# Refining a minibinder against a bacterial ribonuclease HI

The target was a ribonuclease HI family protein, or possibly one domain of it, from an Anaerolineae bacterium. No binder here was made or tested, and all structures and outcomes are computed.

Target sequence: MPLHFVADEVEGRADYTIIFDGGSQGNPGPGYGSYALVRERDGKRRLVRLDFGRQMTNNEAEYEALIAGLQGLIERIEAAGRSPGDFTVEVRGDSALVMHQVEGTWKAKDDRMRLLRNRVRELLARFKAHRLVLQGREETVGALGH

Starting binder, 79 residues: QEEEDEADAERMARELMRKLGLSGRFGQSFVAPMPQHPEYRRLVRELAERRGIEDEDSEEMQEILARVISAVFALIEAQ

Structure prediction before any mutation:
């Protein structure tokens, strides 16, 4: 099972990097998360904290944080008059479940997970190419300022 | 059950570290074709059998395997 999914069209450094993390207070419990957007050409970084305002599982919160990060990046690209199809994106995080389900090496059998996975795939498909990188928790929280 | 999941994940992570030589090599990210490795597949099957999990693709199995992967990263970082 490859844990570093190299999209064939992303060679070297991607144009943007998204780092995401999500969780809940309890499982299920109030959902929260954060993401960072990194523009790789100059290293400019934007950190966003998220309060999902509802009960969810830890895995749902991980998915929702990633969705928010992807949507936020697309919105910024479009606000600048460009298309996400002009750019490559790298996604980093410590959720093995999200990364493997999105990549397809683990099946999303639960209806809620399948809907979230499909939404992530739809958003990723907006970009020229993407790369998913599974990393450890310490690296992820460090990147998000936790 | 969560105590069982964590104990199983720790045990499997330590065996993967030993059998696959994962020390130090995967500092920033875990990059390996682990699912095709015979040791990984054997350990997954053994875990499923011990826990009575008939569907290795179930969310229950995935949550345990996610704990295994997290434990591997933590063990690498502790070196």
């Amino acid at each position: 099972m490859p844990l570093h999914f190299v999209a064939d069209e992303v060679e070297g450094r991607a144009d943007y990097t998204i780092i995401f993390d999500g969780g809940s207070q309890g499982n299920p419990g109030p959902g929260y998360g954060s993401y960072a957007l990194v523009r790789e050409r100059d290293g400019k970084r934007r950190l966003v904290r998220l309060d999902f305002g509802r009960q969810m599982t830890n895995n749902e919160a991980e998915y929702e944080a990633l969705i928010a990060g992807l949507q936020g990046l697309i919105e910024r690209i479009e606000a600048a008059g460009r298309s996400p199809g002009d750019f490559t994106v790298e996604v980093r995080g410590d959720s093995a479940l999200v990364m493997h389900q999105v990549e397809g090496t683990w099946k999303a059998k639960d209806d809620r997970m399948r809907l979230l996975r499909n939404r992530v795939r739809e958003l990723l498909a907006r970009f020229k190419a993407h790369r998913l990188v599974l990393q450890g928790r310490e690296e992820t929280v460090g990147a998000l300022g936790h | 059950q969560e105590e069982e999941d964590e104990a199983d994940a720790e045990r499997m992570a330590r065996e993967l570290m030993r059998k696959l030589g994962l020390s130090g090599r995967f500092g920033q990210s875990f990059v390996a074709p682990m699912p095709q490795h015979p040791e990984y597949r054997r350990l997954v099957r053994e875990l499923a059998e011990r826990r009575g999990i008939e569907d290795e693709d179930s969310e229950e199995m995935q949550e345990i395997l996610a704990r295994v992967i997290s434990a591997v990263f933590a063990l690498i970082e502790a070196q």

The site combined a partly nonpolar patch (target A96, W106 and L134) with polar N59 and Q101, basic K107 and K109, and acidic E138. The binder met it through its fourth helix and the preceding loop. Each trial changed the template, meaning the best design so far, and was compared with it.

## Trial 1

With V31D/L65M/F73W, predicted binding stayed about the same. In the binder's fourth helix, M65 rested on target W106 as leucine had, while W73 kept target Q135 and G136 but lost L134. Loop residue D31 only grazed target H4. The binder shifted, bringing its P35 against target H100, T105 and W106, so gains and losses may have cancelled. The template stayed.

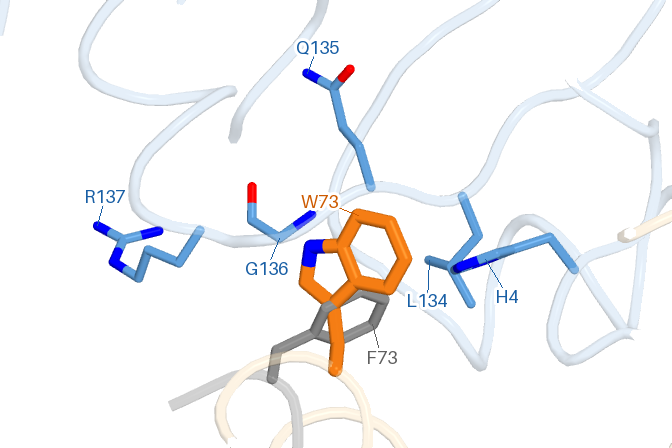
F73W near target L134, Q135 and G136, with the old side chain gray, the new one orange and target residues blue. The close-ups each come from a single predicted structure, whose polar contacts are dashed; the discussion ignores those that don't recur across predictions.

## Trial 2

D55Y/Q62K/E77R gave a far worse predicted interface, with no reliable placement of the binder. Binder D55 had formed a salt bridge with target K109, and Q62 had hydrogen-bonded to target Q101 and the K107 backbone. Removing an acid and adding lysine beside two target lysines plausibly hurt, though no single change could be blamed. All three were dropped.

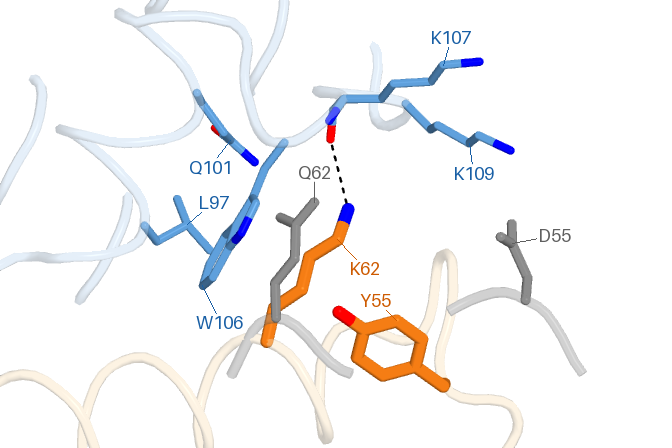
Q62K and D55Y with target Q101, W106, K107 and K109.

## Trial 3

P33W/A66E/E77N was flagged for a predicted loss of affinity. Binder A66 had sat against target W106, whereas the longer, charged E66 reached A96 and its backbone. The pose moved and binder E63 lost its hydrogen bond to target N59, suggesting crowding. W33 and N77 only brushed target H4 and E138, respectively. Nothing was kept.

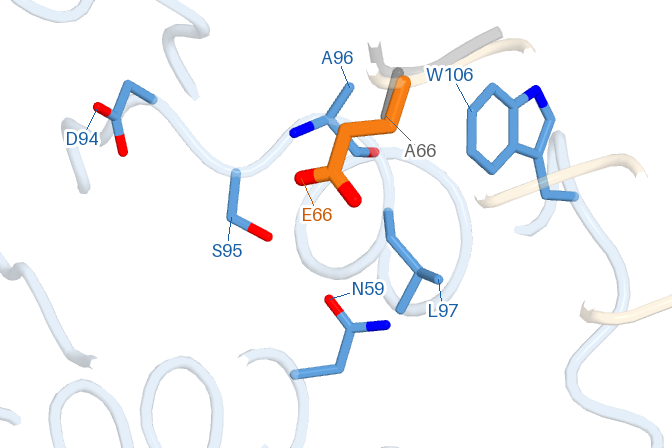
A66E with target N59, A96, L97 and W106.

## Trial 4

The E56P/I69Y variant was predicted to bind better and became the template. Binder I69 had touched target A96 and W106. Tyrosine lay against A96, H100 and L134 and hydrogen-bonded to H100, its ring and hydroxyl suiting a greasy patch with a polar edge. Position 56 made no lasting contact either way, so Y69 was the likelier contributor, although proline may have stiffened the loop.

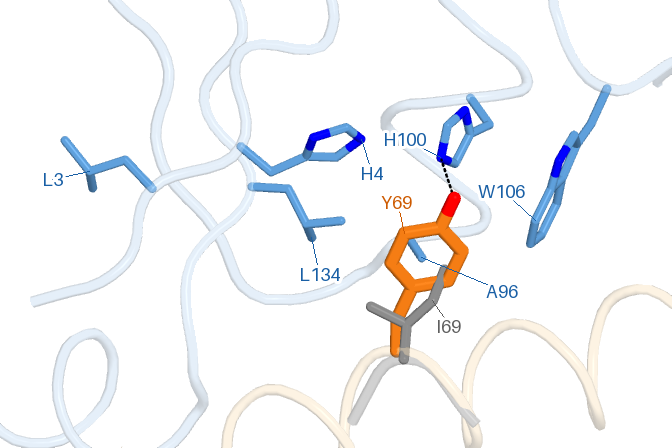
I69Y with target A96, H100, W106 and L134.

## Trial 5

Modelled binding held roughly steady with M12L/A71L/E77R. Arginine replaced a like-charge pairing with a salt bridge to target E138, but binder D57 lost its bridge to target K107, perhaps offsetting the benefit. Binder positions 12 and 71 stayed clear of the target. The template was retained.

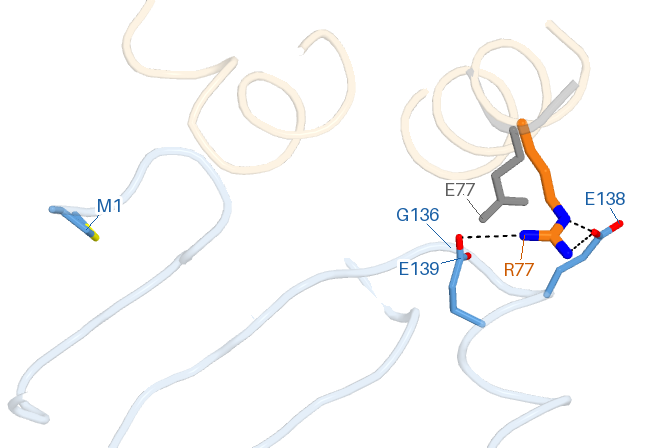
E77R with target E138 and E139.

## Trial 6

For D55L/A66Q, the predicted interface was far worse, and no dependable pose emerged. Leucine could not replace aspartate's salt bridge to target K109. Glutamine added polar bulk where alanine had lightly touched target A96, L97 and W106. Either could have been responsible, and both were discarded.

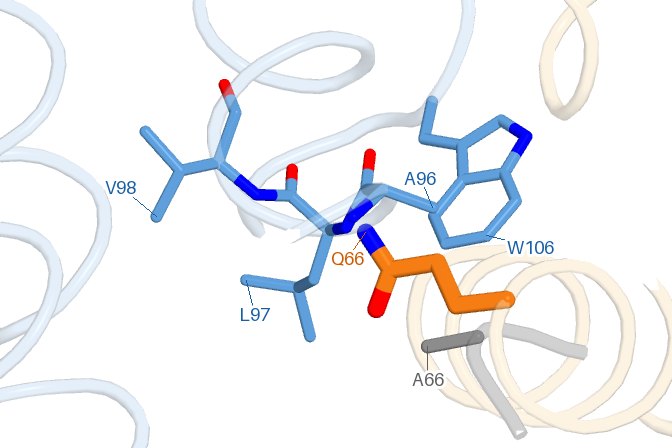
A66Q laid onto the earlier design's pose, with target A96, L97 and W106.

## Trial 7

A32R/E63D registered as probably neutral for predicted affinity. Binder position 32, in a loop, traded a backbone hydrogen bond to target H4 for packing on F5. D63 still hydrogen-bonded to target N59, so the shorter acid apparently sufficed. Binder E59 also reached N59, and Y69 touched target W106, without earning a new template.

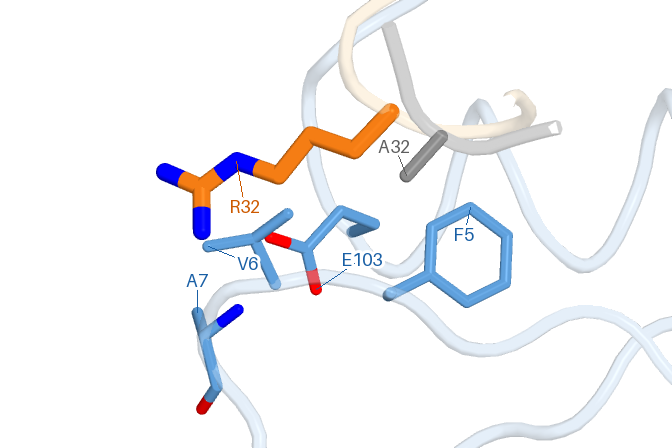
A32R with target F5, showing the old binder laid onto the new pose.

## Trial 8

The P35E/E77R variant was judged a better binder in the model, and both changes were carried forward. Loop residue P35 had made no stable contact, but glutamate hydrogen-bonded to target H100 and W106, whose ring NH groups suit a carboxylate. R77 turned likely repulsion into salt bridges with target E138 and E139. E77R had brought no net gain in trial 5, so E35 or the combination may have mattered.

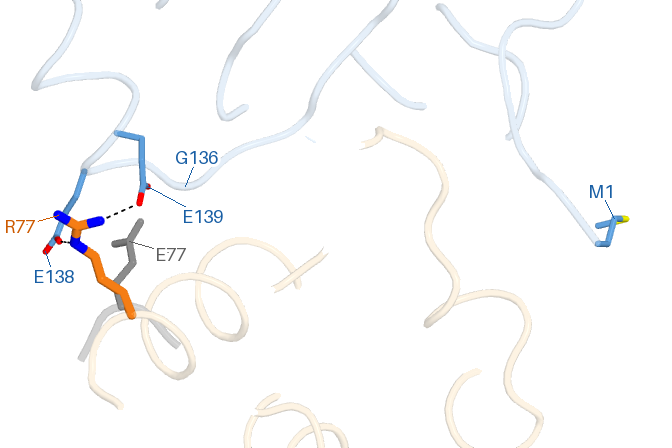
E77R with target E138 and E139.

## Trial 9

Predicted binding went down with F26L/G27P/Q28I. These positions in the binder's second helix had lacked steady contacts. In a shifted pose, L26 and I28 formed backbone hydrogen bonds with target L134 and L132, respectively, and P27 met target V10. However, binder Y69 lost its bond to target H100, and binder R25 approached the like-charged target R92. The new contacts apparently did not compensate, and the template stood.

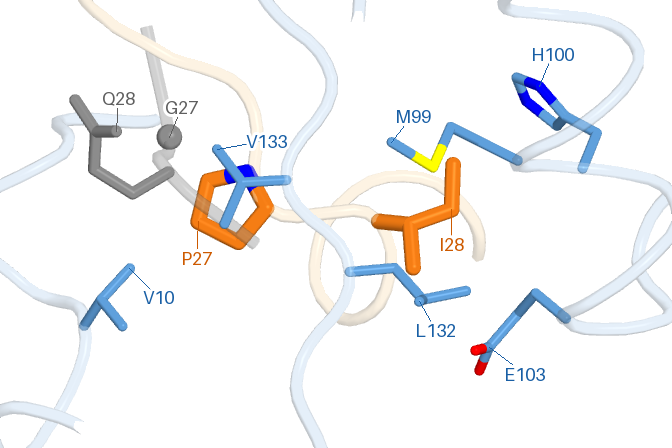
Q28I and G27P with target V10, M99, H100 and L132, showing the old binder laid onto the new pose.

## Trial 10

The modelled interface of Q28I/M61D was far worse than the template's. I28 merely skimmed target Q135, position 61 had no steady contact before or after, and binder E59 even gained a salt bridge to target R112. The contacts did not explain the result, though aspartate may have destabilized the fourth helix. Neither change survived.

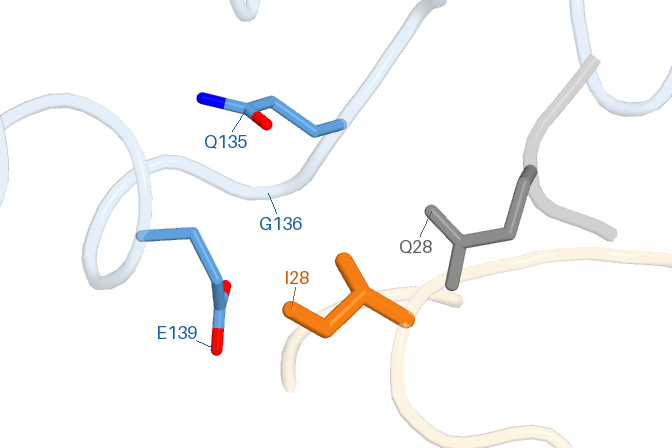
Q28I near target Q135, with the old binder laid onto the new pose.

## Trial 11

D55G/Y69H/R77E signalled a large predicted loss of affinity and was rejected. G55 gave up the bridge to target K109, and E77 those to target E138 and E139. H69 touched only target A96, losing tyrosine's H100, W106 and L134 contacts. Three anchors weakened together, so their individual costs remained unknown.

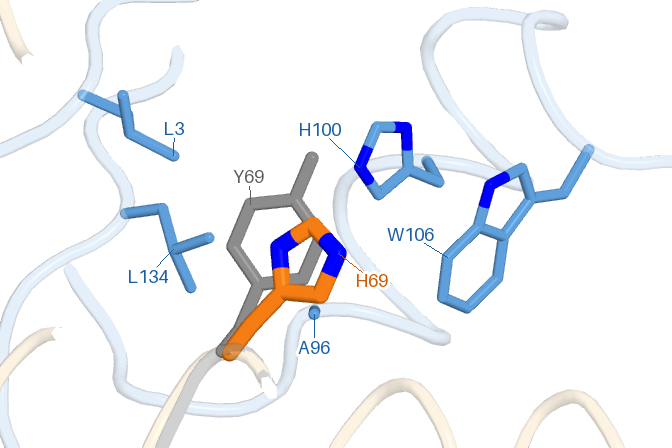
Y69H with target A96, H100, W106 and L134.

## Trial 12

The F26L/Q28I variant was computed to bind about as well as the template, which remained. The pose shifted, with L26 grazing target Q135 and I28 forming a backbone hydrogen bond to target L134. This tolerance pointed toward G27P in trial 9 and M61D in trial 10 as the damaging changes, though neither was tried alone.

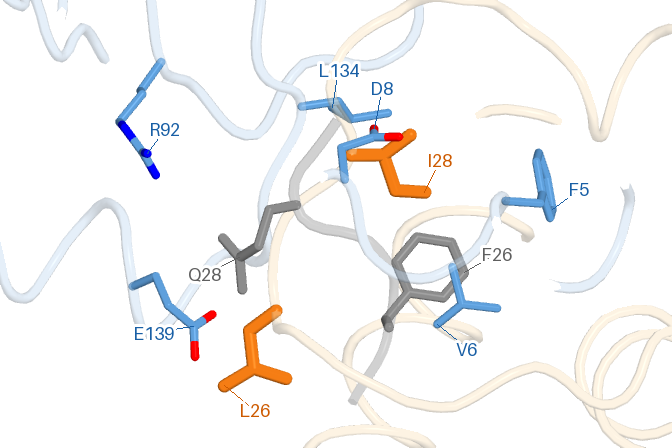
Q28I and F26L with target F5, R92 and L134.

## Trial 13

Expected binding fell sharply with E35R/F73L/R77K, which was set aside. R35 found a salt bridge with target E103 but abandoned H100 and W106. L73 kept phenylalanine's partners and added target L3, while K77 bridged only to target E139. The lost hydrogen bonds and reduced charge pairing were plausible causes, as was the missing aromatic ring.

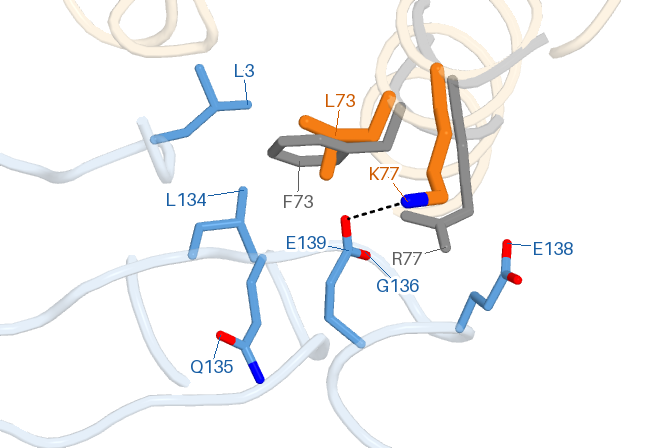
F73L and R77K with target L134, Q135, G136, E138 and E139.

## Trial 14

F30R/Y69V produced a poorer predicted interface and was not adopted. Loop residue F30 had lightly touched target F5, whereas R30 held no contact. V69 kept target A96 and L134 but lost H100 and W106. The pose moved, and binder E35 lost its bond to target W106. Like histidine, valine seemed unable to span the patch.

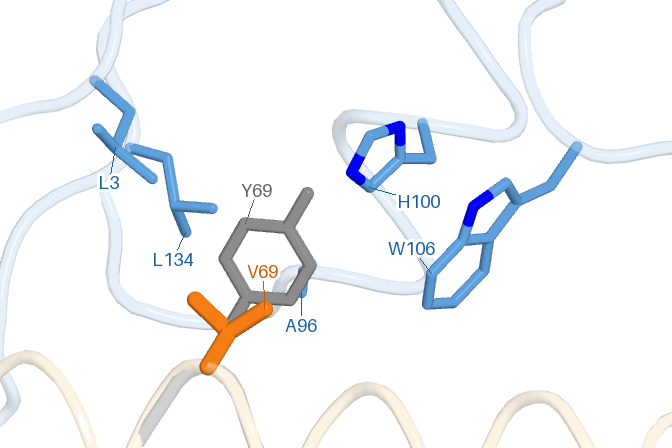
Y69V with target A96, H100, W106 and L134.

## Trial 15

F26L/R42E/A71L was marked as a predicted gain in affinity and became the template. These positions, in the binder's second, third and fourth helices, had no steady target contact before or after. Binder E59 no longer sat near the like-charged target D110, but binder D57 lost its bridge to target K107. The contacts offered no clear explanation, and an effect on the binder's own fold was possible.

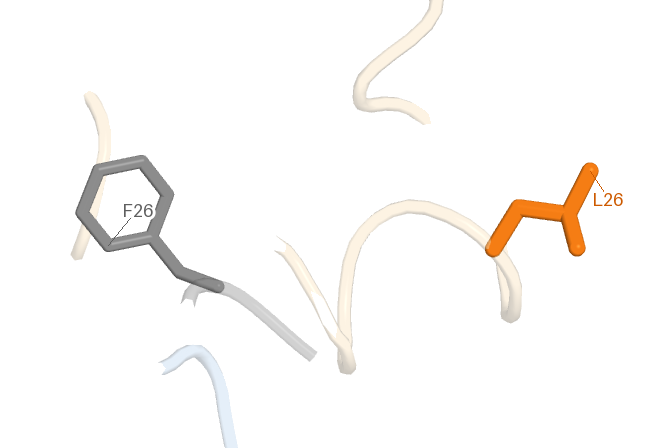
F26L, with the old binder laid onto the new pose and no target residue close enough to draw.

## Trial 16

The G27P/F30E/R51A variant was predicted to bind worse, leaving the template in place. E30 lost phenylalanine's packing on target H4, while positions 27 and 51 stayed out of contact. Binder A66 left target W106 and binder E59 again neared target D110. Those setbacks, or proline straining a helix, may have outweighed regained bonds from binder E35 to target H100 and binder D57 to target K107.

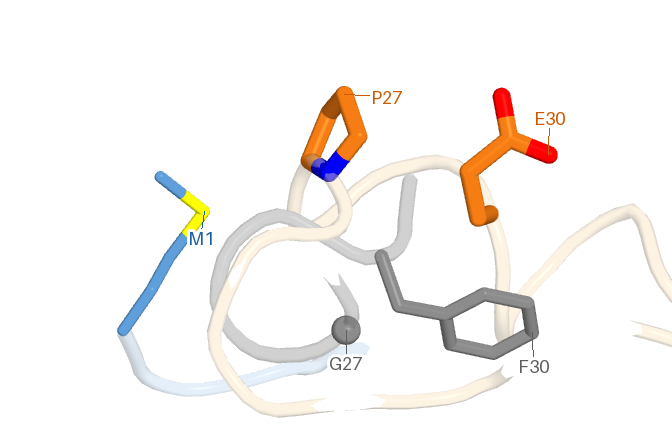
F30E and G27P near target M1, with the old binder laid onto the new pose.

## What the target wants from a binder

The best design came from trial 15 and carried F26L/P35E/R42E/E56P/I69Y/A71L/E77R. It was predicted to bind far better than the start, with a confidently modelled interface.

Final binder: QEEEDEADAERMARELMRKLGLSGRLGQSFVAPMEQHPEYRELVRELAERRGIEDPDSEEMQEILARVYSLVFALIRAQ

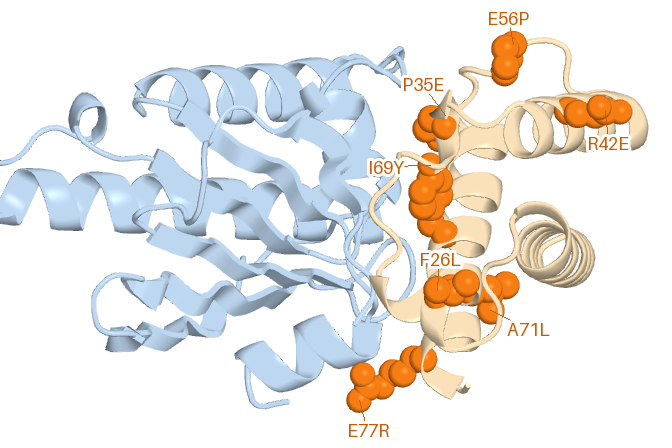
The final complex, with the target pale blue, the binder pale orange and side chains that differ from the start as orange spheres.

At the centre, the predictions favored tyrosine at binder position 69, spanning target A96, H100, W106 and L134 and hydrogen-bonding to H100. Around it, they favored a nonpolar residue at 65 and a small one at 66 against target W106, and an aromatic at 73 over target Q135 and G136. Binder residues 30 to 32 added packing and backbone hydrogen bonds along target L3 and H4.

Around the edge, they favored matched polar partners: binder E35 for target H100 and W106, D55 for target K109, Q62 for target Q101 and the K107 backbone, either acid at 63 for target N59, and R77 for target E138 and E139.

The predictions argued against removing D55, shrinking Y69, putting polar bulk at 66, or placing proline at 27, aspartate at 61 or charge at 30. Each of these came with other changes, so they are cautions rather than isolated effects.